Design review of a nanobody against a bacterial ATP synthase epsilon chain

The surface this nanobody covered on the bacterial ATP synthase epsilon chain was made mostly of beta strands and neighbouring loops, with a helix at one edge. It mixed hydrophobic side chains with charged ones and exposed backbone. All structures and binding outcomes here were estimated by computation, and none was measured.

Target sequence: MSETQITDTFDFELVSPERKLMSEKAWQVTVPGEEGNFGVRAGHSSLVSSIRPGLVEIVSNQGDAPTKIFIAGGFADVTASNCTILAEEALKFEELDRVEIEKEVSGLENKLSETKDDIETARYTKQLDLAKAKLTAVTGALAA

Starting nanobody: EVQLVESGGGLVQAGGSLRLSCVASGITLGEHIMAWYRQPPGNERDWVATIHRKIIMYADSVKGRFTVSRDNAKNTLYLQMNSLEPEDTATYYCWDITSDIWGQGTLVTVSS

Backbone model:
């Protein structure tokens, strides 16, 4: 009788403030950590990492095309058998509309050129940085 | 069965403090992803904070004023609310995201 092998998949959860977005088995998840992208597979050492705005890529089975989800920021909590992402905001890649994002970037740039208030400047700058990260994700212009 | 019971709400003056409790039964609270939400009168529920193991995330509107903690011995989640403003007036809910169970809510009213 052969022993049951530990599967090469792990439990993946993605949770946003409004709901649990995903709960499924994954073969690999690529996370945009603050120090660079890193890959998670079954047996990964334990870690907690901050997430930069960018794409999380989930591969359900080896050889599958990745499911892509844009994360505005958050934390990844990784163990040998689990990866949980606590996201500040999450959007499926298919929900990123390049035209609307480009309009958002342009609109925020215009507001910044007009704004003199320090509080409003900081708010628009943060919004602009996030919109640019979405644009980068949808265009694939930078390695991330 | 999973049950969450919030308490500690009440009337408080602006600038004051209040501590909410959420007592859980049917789960080990520290092993679940837990959250606090609030629903201002006539508005949609707003996220306040989420806790998973040692990671705590806060909404920007409450950062620096609100603190989440838990007591595993009492299976209780807490929300310490400081520097309260009238805009914090809401019914506050405890949510077990892992099992998708909500508490009944506790009302917090902040007077000016």
């Amino acid at each position: 009788m052969s022993e049951t092998q530990i599967t090469d998949t792990f439990d993946f959860e993605l949770v946003s403030p409004e709901r649990k977005l995903m709960s499924e088995k994954a073969w690999q998840v690529t996370v945009p950590g603050e120090e660079g992208n890193f890959g998670v597979r079954a047996g990964h050492s334990s870690l907690v990492s901050s997430i930069r705005p960018g794409l999380v890529e989930i591969v359900s089975n080896q050889g599958d095309a990745p499911t892509k989800i844009f994360i505005a920021g958050g934390f990844a909590d990784v163990t040998a058998s689990n990866c949980t992402i606590l996201a500040e905001e999450a959007l499926k890649f298919e929900e990123l509309d390049r035209v609307e994002i480009e309009k958002e970037v342009s609109g925020l740039e215009n507001k910044l050129s007009e704004t003199k208030d320090d509080i409003e400047t900081a708010r628009y700058t943060k919004q602009l940085d996030l919109a640019k990260a979405k644009l980068t994700a949808v265009t694939g212009a930078l390695a991330a | 069965e999973v049950q969450l019971v919030e308490s500690g709400g009440g009337l408080v003056q602006a600038g004051g403090s209040l501590r909410l409790s959420c007592v859980a039964s049917g789960i080990t609270l520290g092993e679940h992803i837990m959250a606090w939400y609030r629903q201002p009168p006539g508005n949609e529920r707003d996220w306040v904070a989420t806790i998973h193991r040692k990671i705590i995330m806060y909404a920007d509107s409450v950062k620096g004023r609100f603190t989440v903690s838990r007591d595993n011995a009492k299976n209780t989640l807490y929300l310490q609310m400081n520097s309260l403003e009238p805009e914090d007036t809401a019914t506050y809910y405890c949510w077990d995201i892992t099992s998708d169970i909500w508490g009944q809510g506790t009302l917090v009213t902040v007077s000016s």

Residues are numbered sequentially along each chain, not by an antibody scheme. In the starting model, the binder's CDR2 lay across target strand residues V48, F75, D77, T84 and L86, and I33 of CDR1 also touched L86. CDR3 met target V15, R19 and K20. From the binder's framework, Y37 and W47 rested on target P17, and D60 formed a salt bridge with target K126. Each round mutated the best binder so far, called the parent sequence.

Round 1 made I55Y in CDR2, where isoleucine lay against target V48, F75, D77 and L86. For this binder, the mutation was predicted to hinder binding severely. No reliable bound arrangement emerged, so tyrosine's contacts were unknown. Its ring may have been too large for the space.

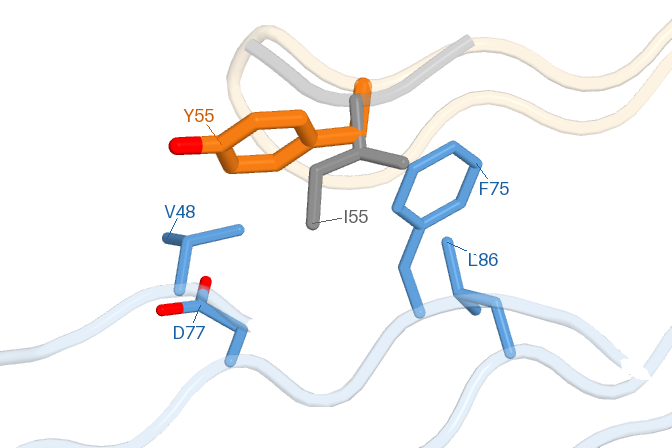
I55Y beside target V48, F75, D77 and L86, with the old side chain gray, the new one orange and target residues blue. Each close-up shows one of several predicted models, with close polar atoms joined by dashes; the text follows the consensus of the predictions, so the two can differ.

Round 2 made R53M, replacing a CDR2 arginine that formed a salt bridge with target D77. In the prediction, this mutation greatly weakened binding. The complex could not be modelled with confidence, but losing the positive partner of an acidic residue was a plausible cause.

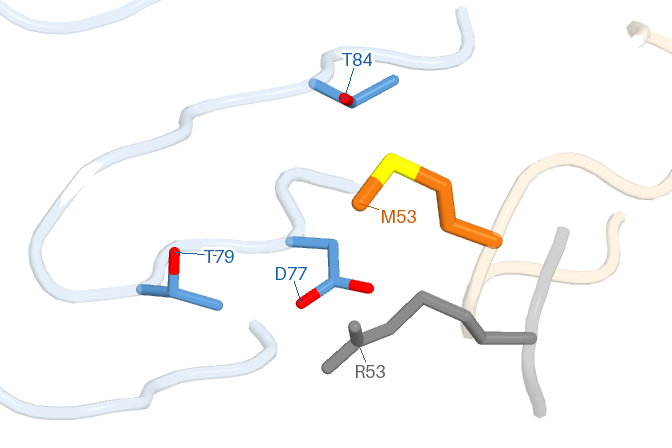
R53M with target D77, T79 and T84.

Round 3 made H52L in CDR2, where histidine touched target D77, T84 and L86. On computed evidence, it seemed to hurt binding. Leucine reached the same residues, while binder I97 lost contact with target K20. A purely hydrophobic side chain probably suited the carboxylate of D77 less well than a polar ring did.

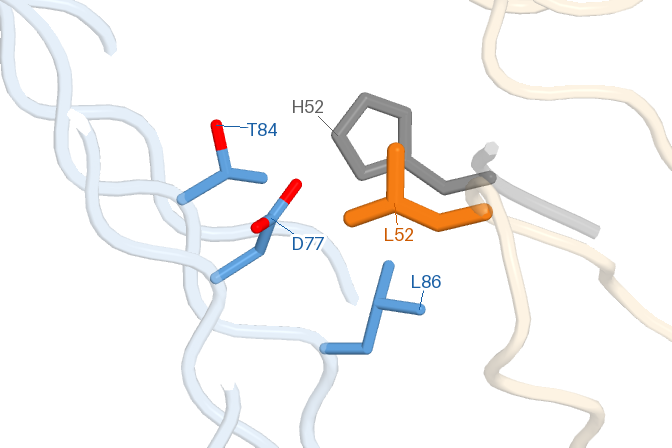
H52L with target D77, T84 and L86.

Round 4 tried H52F at the same histidine over target D77, T84 and L86. With this mutation, engagement of the target was expected to be badly impaired. The binder could not be placed reliably. Phenylalanine is larger than histidine and lacks its hydrogen-bonding nitrogens, and either difference could have mattered.

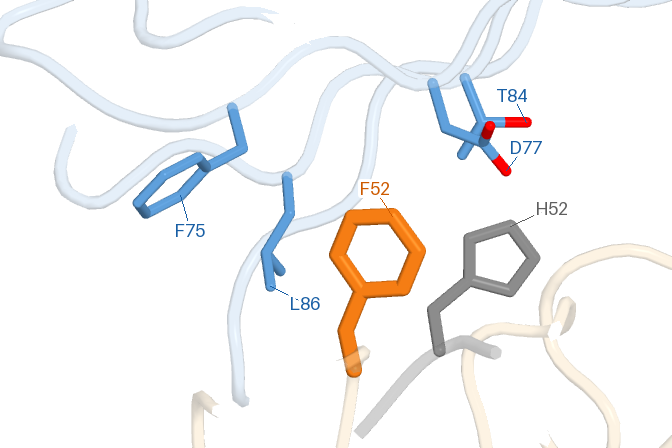
H52F with target F75, D77, T84 and L86.

Round 5 made W95R/T98Q in CDR3. The tryptophan had leaned on target R19, and the threonine had made a backbone hydrogen bond to target K20. With both mutations, recognition was predicted to improve, and this became the parent sequence. Binder R95 hydrogen-bonded to the backbone of target E18, while Q98 kept the K20 bond and added one to target E13. The added polar contacts probably suited this loop and strand, though neither mutation could be credited alone.

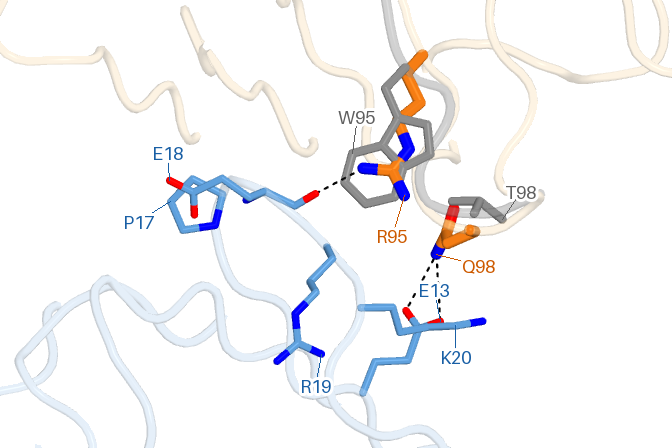
W95R/T98Q with target E13, P17, E18, R19 and K20.

Round 6 made R53K at the arginine paired with target D77. The predicted interface was better than that of the parent sequence, and the mutation was carried forward. Lysine kept both the packing and the salt bridge, so the contacts did not explain the gain. Its shorter side chain may have placed the charge more comfortably.

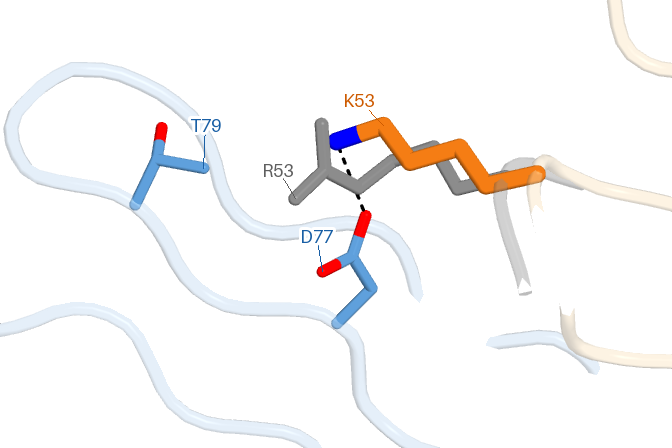
R53K with target D77 and T79.

Round 7 made K54R at a CDR2 lysine with no consistent target contact. For this binder, the mutation hindered predicted binding. Arginine only grazed target V48, and binder I97 picked up target R19. Neither change accounted for the loss.

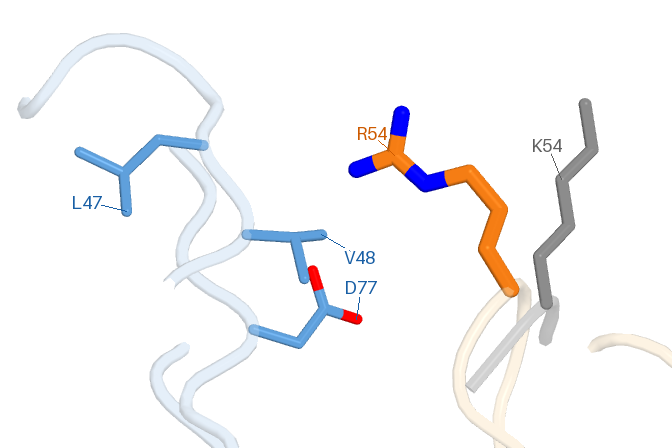
K54R with target L47, V48 and D77.

Round 8 made K53T/I55E. In the parent sequence, the lysine paired with target D77 and the isoleucine sat on target V48, F75 and L86. Together the mutations sharply weakened modelled binding. Threonine scarcely reached D77, and glutamate kept V48 and F75 but not L86. Among other shifts, binder I33 lost target L86 and binder M57 lost target F75. Breaking a salt bridge and putting a charge on a hydrophobic patch could both have contributed.

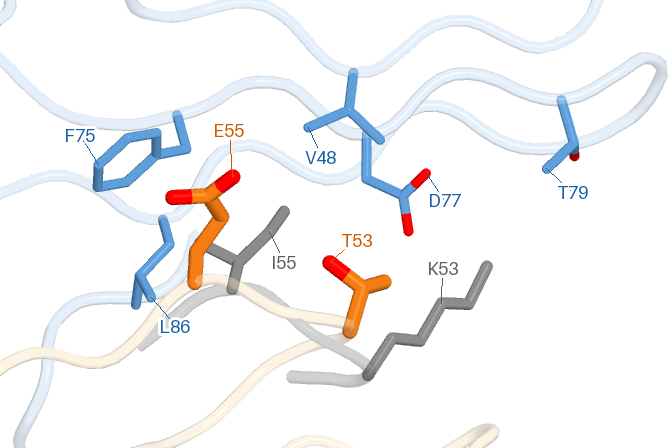
K53T/I55E with target V48, F75, D77, T79 and L86.

Round 9 made H52Y. By now the histidine hydrogen-bonded to target D77 as well as touching D77, T84 and L86. The mutation seemed to hurt predicted binding badly. Tyrosine retained the hydrogen bond and the contact with T84, but both it and binder I33 lost target L86. As with phenylalanine, the larger ring probably fitted poorly, even with a polar group attached.

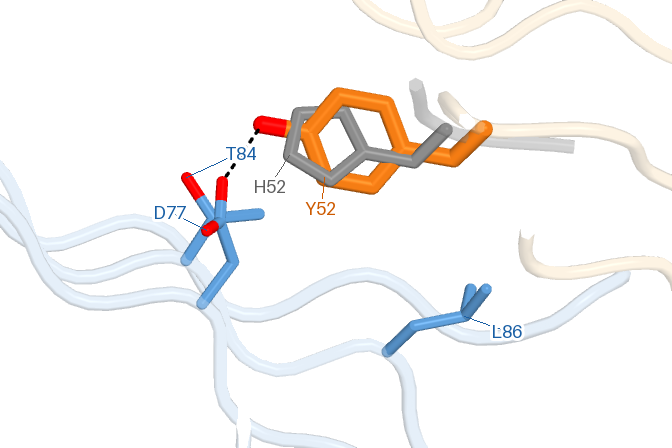
H52Y with target D77, T84 and L86.

Round 10 made I55P at the isoleucine covering target V48, F75 and L86. With proline there, engagement was expected to be greatly impaired. Proline kept V48 and F75, but target L86 lost binder positions 33, 52 and 55 while gaining binder T50. Proline's short reach and constrained backbone may have changed how CDR2 sat on the strands.

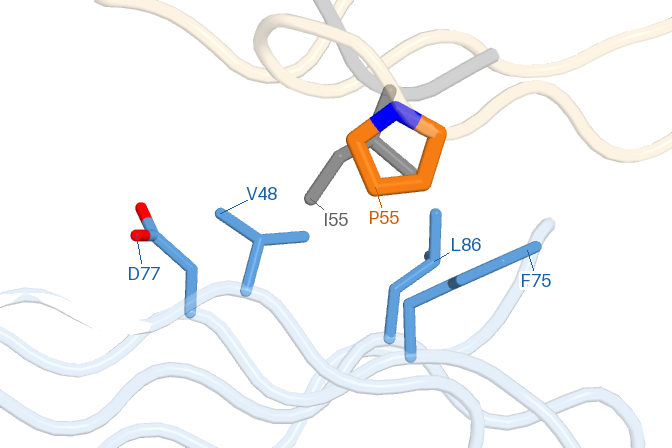
I55P with target V48, F75, D77 and L86.

Round 11 made H52K, replacing the histidine that bonded to target D77 and touched T84 and L86. Recognition of the target was predicted to deteriorate. Lysine formed a salt bridge with D77 and kept T84, but no longer met L86. Another charge pair apparently did not make up for the fit of the compact ring.

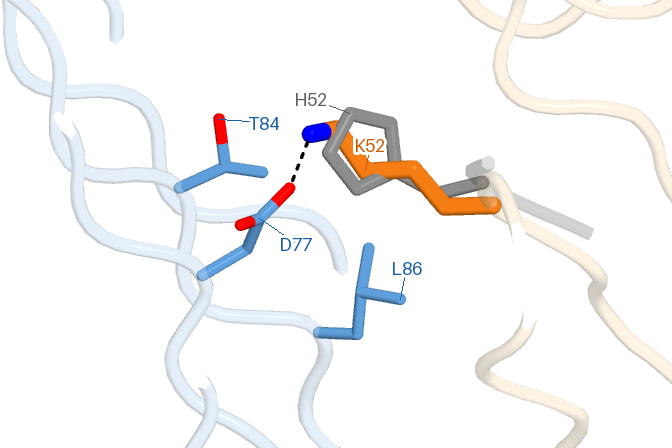
H52K with target D77, T84 and L86.

Round 12 made I55S/R95F. The isoleucine had covered target V48, F75 and L86, and the arginine had bonded to the backbone of target E18. The predicted interface was far worse than that of the parent sequence. Serine kept only F75, phenylalanine merely brushed E18, and binder I33 lost target L86. Reduced hydrophobic cover and the missing arginine hydrogen bond were both plausible causes, and this round could not separate them.

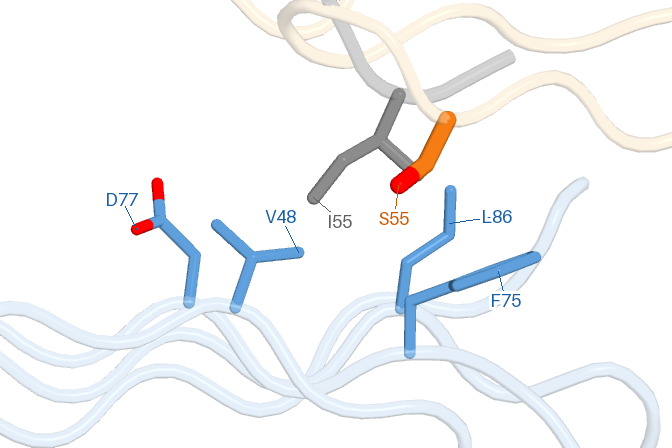
I55S with target V48, F75, D77 and L86.

Round 13 made I55V, taking one carbon from the side chain that spanned target V48, F75 and L86. For this binder, the mutation was computed to hinder binding greatly. Valine touched only F75. Taken with the other substitutions here, this suggested that the patch needed isoleucine's reach and shape as well as its hydrophobicity.

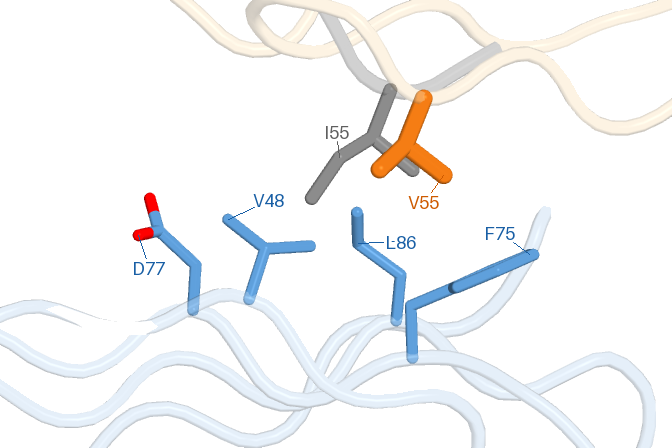
I55V with target V48, F75, D77 and L86.

Round 14 made K53S at the lysine that bridged to target D77. In the model, this weakened binding. Serine made only glancing contact with D77, and the salt bridge was gone. The lost charge was the likely reason, consistent with the methionine and threonine variants.

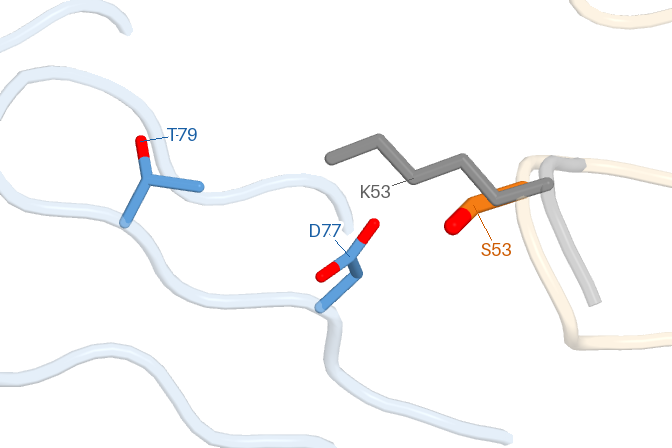
K53S with target D77 and T79.

Round 15 made I97F in CDR3, where isoleucine rested on target V15 and K20. On computed evidence it seemed to help binding, and it joined the parent sequence. Phenylalanine lay against V15 and S16, while binder R95 moved its hydrogen bonding from the backbone of target E18 to that of P17 and R19. The broader side chain may have seated CDR3 better against this loop.

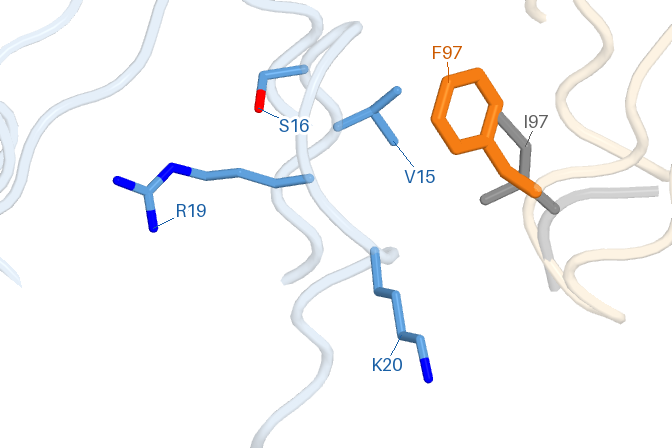
I97F with target V15, S16, R19 and K20.

The best design overall carried R53K/W95R/I97F/T98Q. It was predicted to bind far better than the starting nanobody, and its interface was modelled with confidence.

Final sequence: EVQLVESGGGLVQAGGSLRLSCVASGITLGEHIMAWYRQPPGNERDWVATIHKKIIMYADSVKGRFTVSRDNAKNTLYLQMNSLEPEDTATYYCRDFQSDIWGQGTLVTVSS

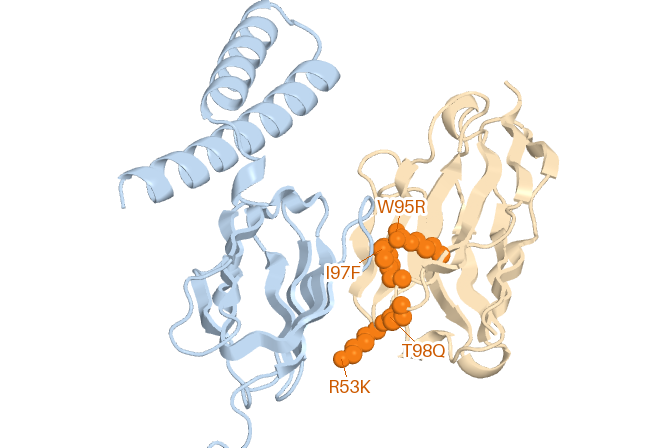
The whole final complex, with the target pale blue, the binder pale orange and the side chains that differ from the start as orange spheres.

Over the target's strands, the predictions favored a closely fitted CDR2. Binder position 55 did best with isoleucine across target V48, F75 and L86, position 52 with histidine between target D77 and L86, and position 53 with a positive charge for D77, lysine ahead of arginine. Binder I33 and M57 added hydrophobic cover, Y37 and W47 held target P17, and D60 paired with target K126, though none of these was varied.

Around the target's P17 loop, the predictions favored phenylalanine at binder position 97 and the pair of arginine at 95 and glutamine at 98. The arginine bonded to target backbone, whereas the glutamine only touched target L21 in the final model, leaving its own role uncertain. The predictions argued against larger rings, leucine or lysine at 52, neutral residues at 53, arginine at 54, and every tested replacement at 55, even valine. Lost contact with target L86 recurred among the poorer designs and was a useful warning sign.